# Side-chain swaps in an antibody Fv directed at a TonB C-terminal domain-containing protein

The starting design is an antibody Fv modelled against a TonB C-terminal domain-containing protein from Flavobacterium.

Target: MQNFLFLAIALFAFQMVSAQESTNVQDETIYYTADLEVRPEFYGGMAIFIKFIGTNYQVPDVKNLNGKVLVTFVVEKDGSLTNFKVRKDLGYGTGDEAIRVLKLSPKWKPGVLNGKNVRCAYSLPINVMGKL

Starting design: VH: QVQLQQSDAELVKPGASVKISCKASGYTFTDFLIHWAKQKPEQGLEWIGYILPDNGKTKYNEKFKGKATLTADKSSSTAYMQLNSLTSEDSAVYFCKRESGDHWGQGTTLTVSS VL: DIQMTQSPASLSVSVGETVTITCRASENIGLDLAWYQQKQGKSPQLLVYAAEVLPDGVPSRFSGSGSGTQYSLKINSLQSEDFGSYYCQHQTFGSRTFGGGTRLEIK

Modelled complex:
């Protein structure tokens, strides 16, 4: 009785360790989107992502604010978003607001190369227009 | 530490073939495409094609089909480009480049002269 | 196949000047455009990717812009180390098309 139970537990732990070791062999390379067979994307596609941004992005109350906020980030192998950087900002907290909104994002579909999920650098321009 | 080390300059006769090597280190060779480019001094850079070392899959710029043959040896982590039926128009510097990131070989000068 | 038309083919300019190089794609390529700098005898180096993004370490006097079919590289307050050749490139999986290049020379 006891020996049969220990064998089952040992086999389960072996499989968990093997799966963990397999995932730990992944390299740390960050790909550009242009290099990928399948580019990372928001679930539901770009139209849903644009709506997500529009719903959550708070435009500062500044007259004649008009321009582009540019943010880069990494889409991880699991679809989580990390390593946010503001590349172009309009002032008034517009860059930090982009990062805040992106941190609300659900996981994305990760980029794919050679049938494998890979880490990908993603570039996101956001057009911001305040009150005239 | 990604490095791509190309073979030395070649001086060859017209009509001959040449095989240029690109030895990779510092990463998993089979995980990335290797691209090749040609540069003549007055014509700038031209993309030749790529190879995926994992399975030998290639794609060529139509201009270079029949001229270039791309291969890879997984055991030595080395990509190769063979150029056939050489003419003076093939005289150039040839680069290998790993897909993703900014990782270029140092270039191999090919001179085709009678 | 996509054609990339780069202009001018060469420029003769002085240190401190502002330079604009343009690249036109034969069809809409979105943000799938890179700029490379190449100094004589050296491998190309990535200067801009995704049309507008400067990799870490690239000086802020460089800027990329554009989308669709029209792209520009601007160099403000040109420095002596900026002389050399510049190439735009359309980048997708399975295809890499260069523009004809721009040689930037000291006046």

Numbering is sequential along each chain; antibody residues are marked VH or VL, and unmarked residues are the target's. VH Ser100 hydrogen-bonds to Asp35, which also pairs with VL Arg96, while VL Leu46 and VL Tyr49 lie against Tyr32. Acidic VL residues form salt bridges with Arg39, Lys68, Lys85 and Arg87.

All structures and binding outcomes here are computed rather than measured. Each variant is made from, and compared with, the best design so far, called the template.

## 1. Glycine in place of VH Glu99

This CDR-H3 glutamate rests against Leu113 and the similarly charged Asp35. The swap is predicted to boost binding greatly, and the variant becomes the template. Glycine only grazes Asp35, and the Fv shifts, bringing VH Ser100 against Tyr32 and letting VL Arg96 hydrogen-bond to the Ala34 backbone. Relief of charge repulsion probably contributes, as may the extra room.

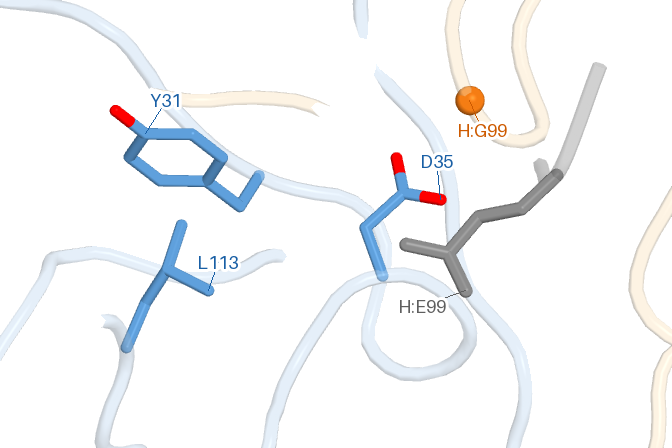
Glycine (orange) in place of VH Glu99 (gray), with the target's Tyr31, Asp35 and Leu113 in blue. Dashes in these pictures mark polar contacts in a single prediction; only those that persist from model to model count as bonds in the text.

## 2. Leucine in place of VH Phe32

The CDR-H1 phenylalanine lies against Thr29 and Tyr31. With leucine, the design is a poorer predicted binder. The new side chain keeps Tyr31 and reaches Asp35 but loses Thr29, suggesting that a broad ring covers this loop better.

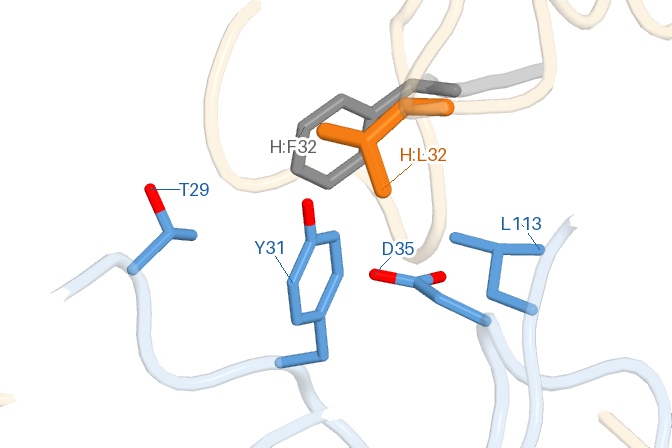
Leucine in place of VH Phe32, with Thr29, Tyr31 and Asp35.

## 3. Histidine in place of VH Thr28

This CDR-H1 threonine has no consistent target contact in the template. Predicted binding is essentially unchanged, and the swap is not kept. Histidine finds no lasting partner either, which probably explains the indifference.

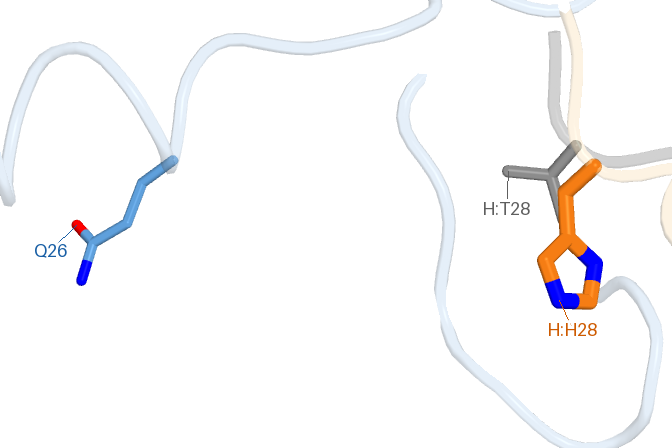
Histidine in place of VH Thr28, with Gln26.

## 4. Isoleucine in place of VL Phe93

In the template, this CDR-L3 ring leans on Arg39. The modelled interface neither improves nor deteriorates appreciably, so phenylalanine stays. Isoleucine merely brushes Leu36 and Arg39, implying that the ring's contact with Arg39 adds little.

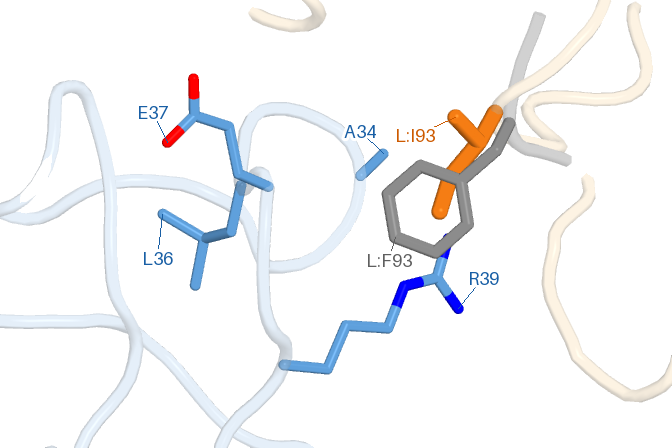
Isoleucine in place of VL Phe93, with Leu36, Glu37 and Arg39.

## 5. Leucine in place of VH Gly101

This CDR-H3 glycine makes only glancing contact with Tyr32. The variant is expected to bind about as well as the template, which is retained. Leucine settles against Tyr32, VH Lys57 pairs with Glu37, and VL Phe93 reaches Leu36 and Glu37. The contacts do not explain why these additions bring no benefit.

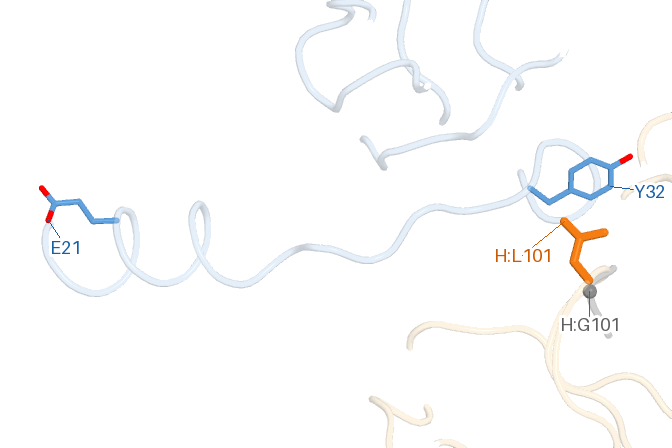
Leucine in place of VH Gly101, with Glu21 and Tyr32.

## 6. Proline in place of VL Tyr49

This framework tyrosine sits against the target's Tyr32. Proline is predicted to weaken binding. It still meets Tyr32, but the Fv moves, separating VL Val53 from Thr72 and VL Phe93 from Arg39. Losing the aromatic ring, or constraining the backbone just before CDR-L2, could be responsible.

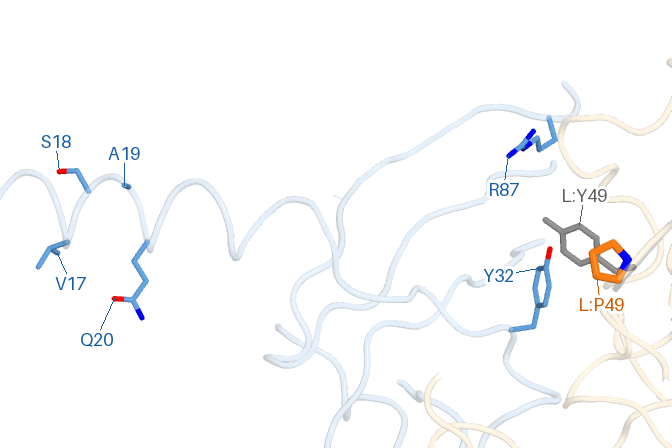
Proline in place of VL Tyr49, with target residues including Tyr32 and Arg87.

## 7. Methionine in place of VL Phe93

A flexible side chain replaces the ring that touches Arg39. Predicted binding holds roughly level, and the template stands. Methionine lies against Leu36 and Glu37 instead, apparently trading one modest contact for others of similar worth.

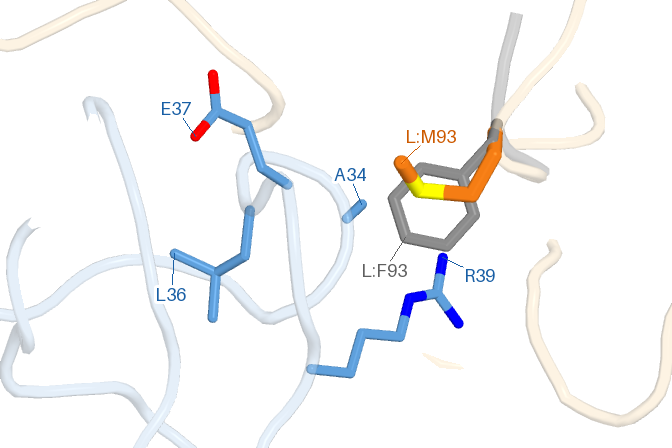
Methionine in place of VL Phe93, with Leu36, Glu37 and Arg39.

## 8. Phenylalanine in place of VL Glu52

The CDR-L2 glutamate forms a salt bridge with Lys68. With phenylalanine, the modelled interface deteriorates. The ring finds Leu70 and Ser123 on the target's strands, while the Fv shifts and VL Phe93 leaves Arg39. The new packing seems not to repay the lost charge pair.

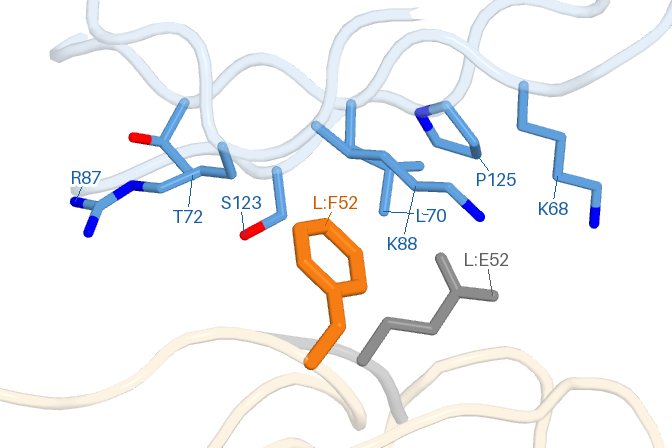
Phenylalanine in place of VL Glu52, with Lys68, Leu70 and Ser123.

## 9. Arginine in place of VH Ser100

This CDR-H3 serine touches Tyr32 and hydrogen-bonds to Asp35 through both backbone and side chain. Arginine is predicted to diminish binding severely. The Fv can no longer be placed reliably, so its contacts are unknown. Although its charge complements Asp35, arginine is probably too long for a site that suits a small hydroxyl.

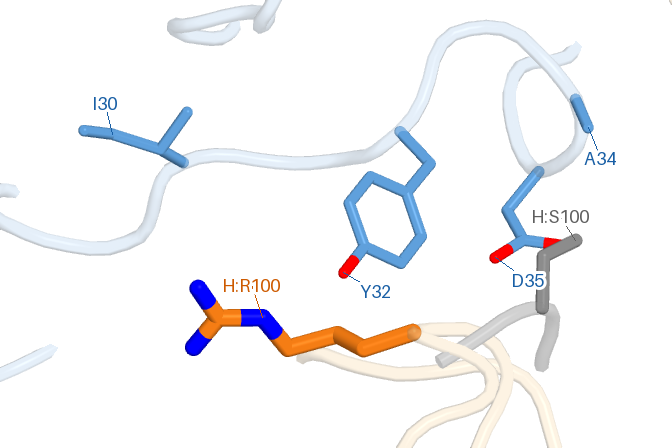
Arginine in place of VH Ser100, with Tyr32, Ala34 and Asp35.

## 10. Isoleucine in place of VL Ala50

This CDR-L2 alanine just reaches Ser123. The isoleucine variant is expected to be a far weaker binder. No dependable arrangement of the complex emerges, so contacts cannot supply the reason. The branched side chain may crowd the target or neighbouring antibody loops.

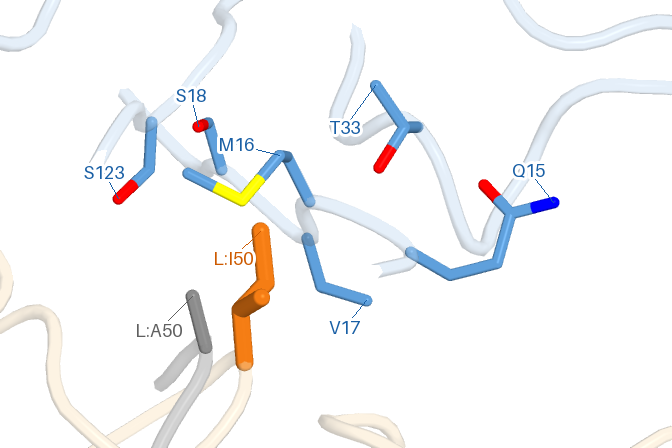
Isoleucine in place of VL Ala50, overlaid on the template's pose, with target residues including Thr33 and Ser123.

## 11. Aspartate in place of VH Ser100

A short acid replaces the serine that touches Tyr32 and bonds twice to Asp35. The result is a much poorer predicted binder. Aspartate keeps the backbone hydrogen bond and meets Ala34, but gives up the side-chain bond and Tyr32. Those losses, with repulsion from Asp35, probably outweigh gains elsewhere, including a salt bridge from VH Lys57 to Glu37.

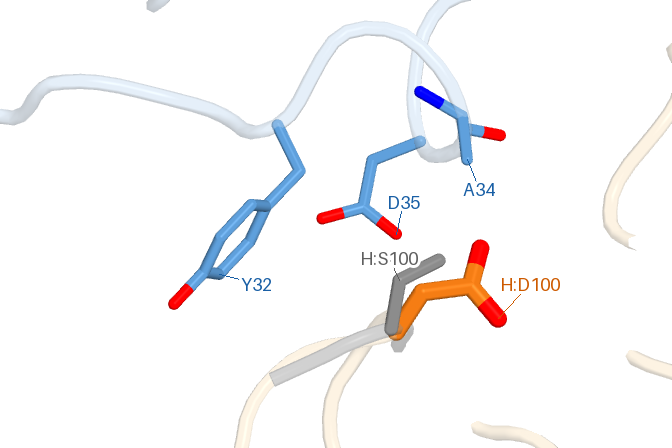
Aspartate in place of VH Ser100, with Tyr32, Ala34 and Asp35.

## 12. Aspartate in place of VL Thr92

This CDR-L3 threonine has only marginal contact with Arg39. The swap is predicted to strengthen binding and is carried forward in the new template. Aspartate forms a salt bridge with Arg39, the likeliest source of the gain. VL Phe93 also leaves Arg39, meeting Asp35 and making a backbone-to-backbone hydrogen bond with Ala34, while VH Lys57 pairs with Glu37.

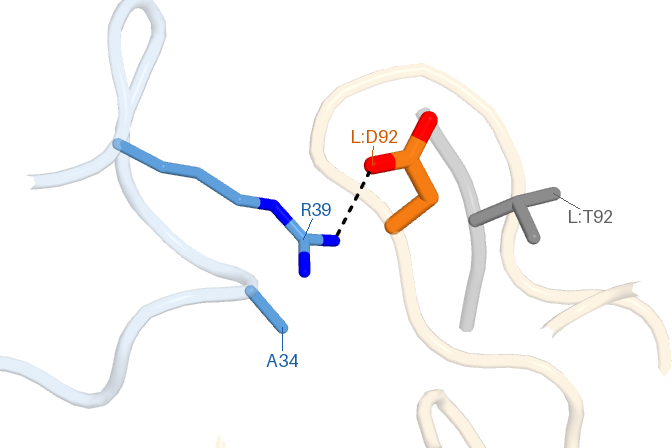
Aspartate in place of VL Thr92, with Ala34 and Arg39.

## 13. Glutamine in place of VL Asp92

A neutral amide replaces the aspartate now paired with Arg39. This is predicted to diminish binding. Glutamine holds no stable target contact, and VL Phe93 loses Ala34, Asp35 and Leu36, although VL Gln91 gains Ala34. With both threonine and glutamine trailing aspartate, negative charge appears to matter here.

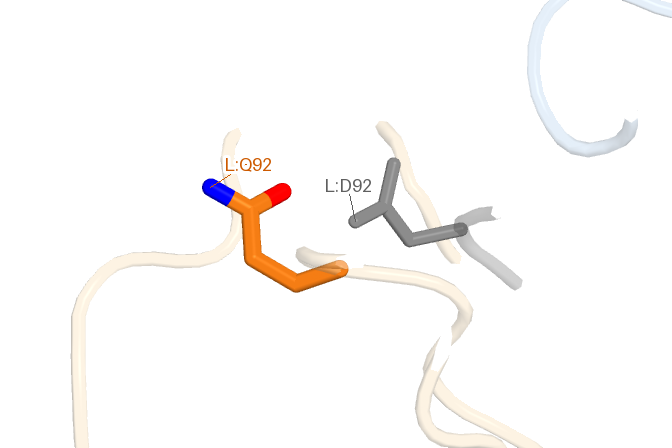
Glutamine in place of VL Asp92, with the template overlaid on the new pose and no target residue near enough to draw.

## 14. Asparagine in place of VH Gly99

The template's glycine scarcely contacts Asp35. The modelled interface deteriorates with asparagine, which presses against that residue. Neighbouring VH Ser100 loses Tyr32 and both hydrogen bonds to Asp35, turning to Ile30 and Tyr31. Because asparagine is neutral, glycine's advantage probably involves size or backbone freedom as well as the absence of charge.

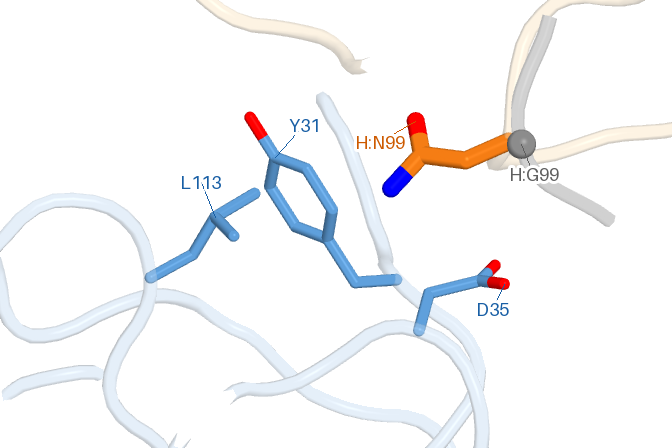
Asparagine in place of VH Gly99, with Tyr31, Asp35 and Leu113.

## 15. Tyrosine in place of VL Phe93

The phenylalanine now touches Asp35, Leu36, Glu37 and Leu113, and its backbone bonds to that of Ala34. Tyrosine gives a comparable predicted binder and is not adopted. It keeps all these contacts except Leu113, while the bridge from VH Lys57 to Glu37 lapses. The added hydroxyl seems to offer no advantage.

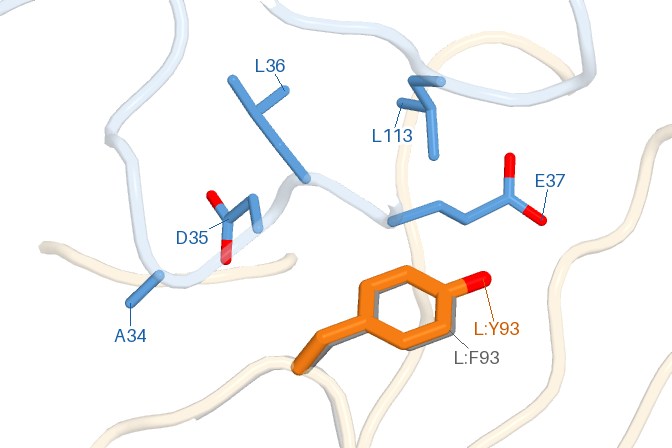
Tyrosine in place of VL Phe93, with Ala34 through Glu37 and Leu113.

## 16. Asparagine in place of VH Tyr27

This CDR-H1 tyrosine has no regular partner on the target. Predicted binding hardly moves, leaving the template as it is. Asparagine likewise makes no lasting contact, and small gains elsewhere, by VH Leu33 at Asp35 and VH Ser100 at Tyr31 and Tyr32, appear to count for little.

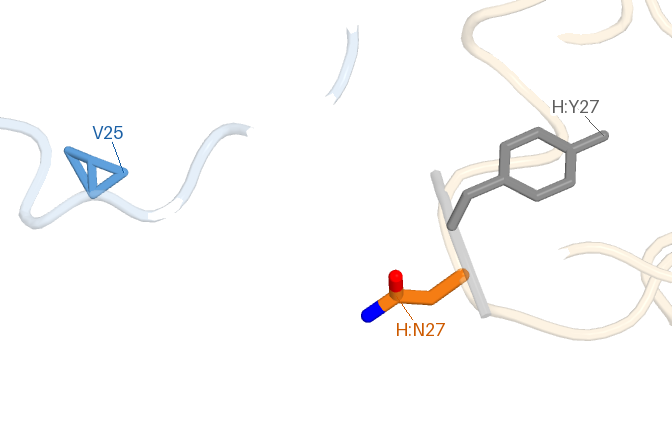
Asparagine in place of VH Tyr27, with Val25.

## The resulting design and the target's preferences

The best design is variant 12, with glycine in place of VH Glu99 and aspartate in place of VL Thr92. It is expected to be a far stronger binder than the starting Fv, and its interface is modelled with confidence.

Final design: VH: QVQLQQSDAELVKPGASVKISCKASGYTFTDFLIHWAKQKPEQGLEWIGYILPDNGKTKYNEKFKGKATLTADKSSSTAYMQLNSLTSEDSAVYFCKRGSGDHWGQGTTLTVSS VL: DIQMTQSPASLSVSVGETVTITCRASENIGLDLAWYQQKQGKSPQLLVYAAEVLPDGVPSRFSGSGSGTQYSLKINSLQSEDFGSYYCQHQDFGSRTFGGGTRLEIK

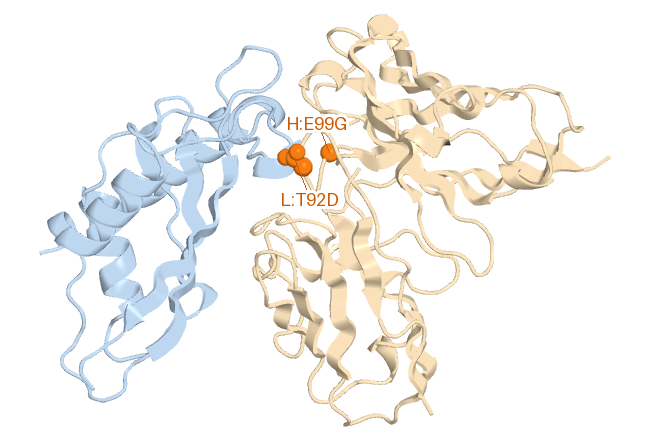
The final complex, with the target pale blue, the Fv pale orange and the side chains that differ from the start as orange spheres.

The predictions favor a binder organised around Asp35. They call for glycine at VH 99 and a small hydrogen-bond donor, serine, at VH 100, with VL Arg96 supplying the countercharge. Acids are preferred opposite the target's basic residues, at VL 92 for Arg39 and VL 52 for Lys68. VL Asp32 and VL Asp56 form similar bridges, though no swap tests them. Aromatic rings at VH 32 and VL 49 suit the loop bearing Thr29, Tyr31 and Tyr32, whereas VL 93 accepts several hydrophobic or aromatic side chains.

The same predictions argue against acids beside Asp35, added bulk at VH 99, VH 100 or VL 50, proline at VL 49, and giving up the salt bridges at VL 52 and VL 92. Extra packing alone brings no predicted gain in these variants; matching charges and leaving room around Asp35 appear to matter more.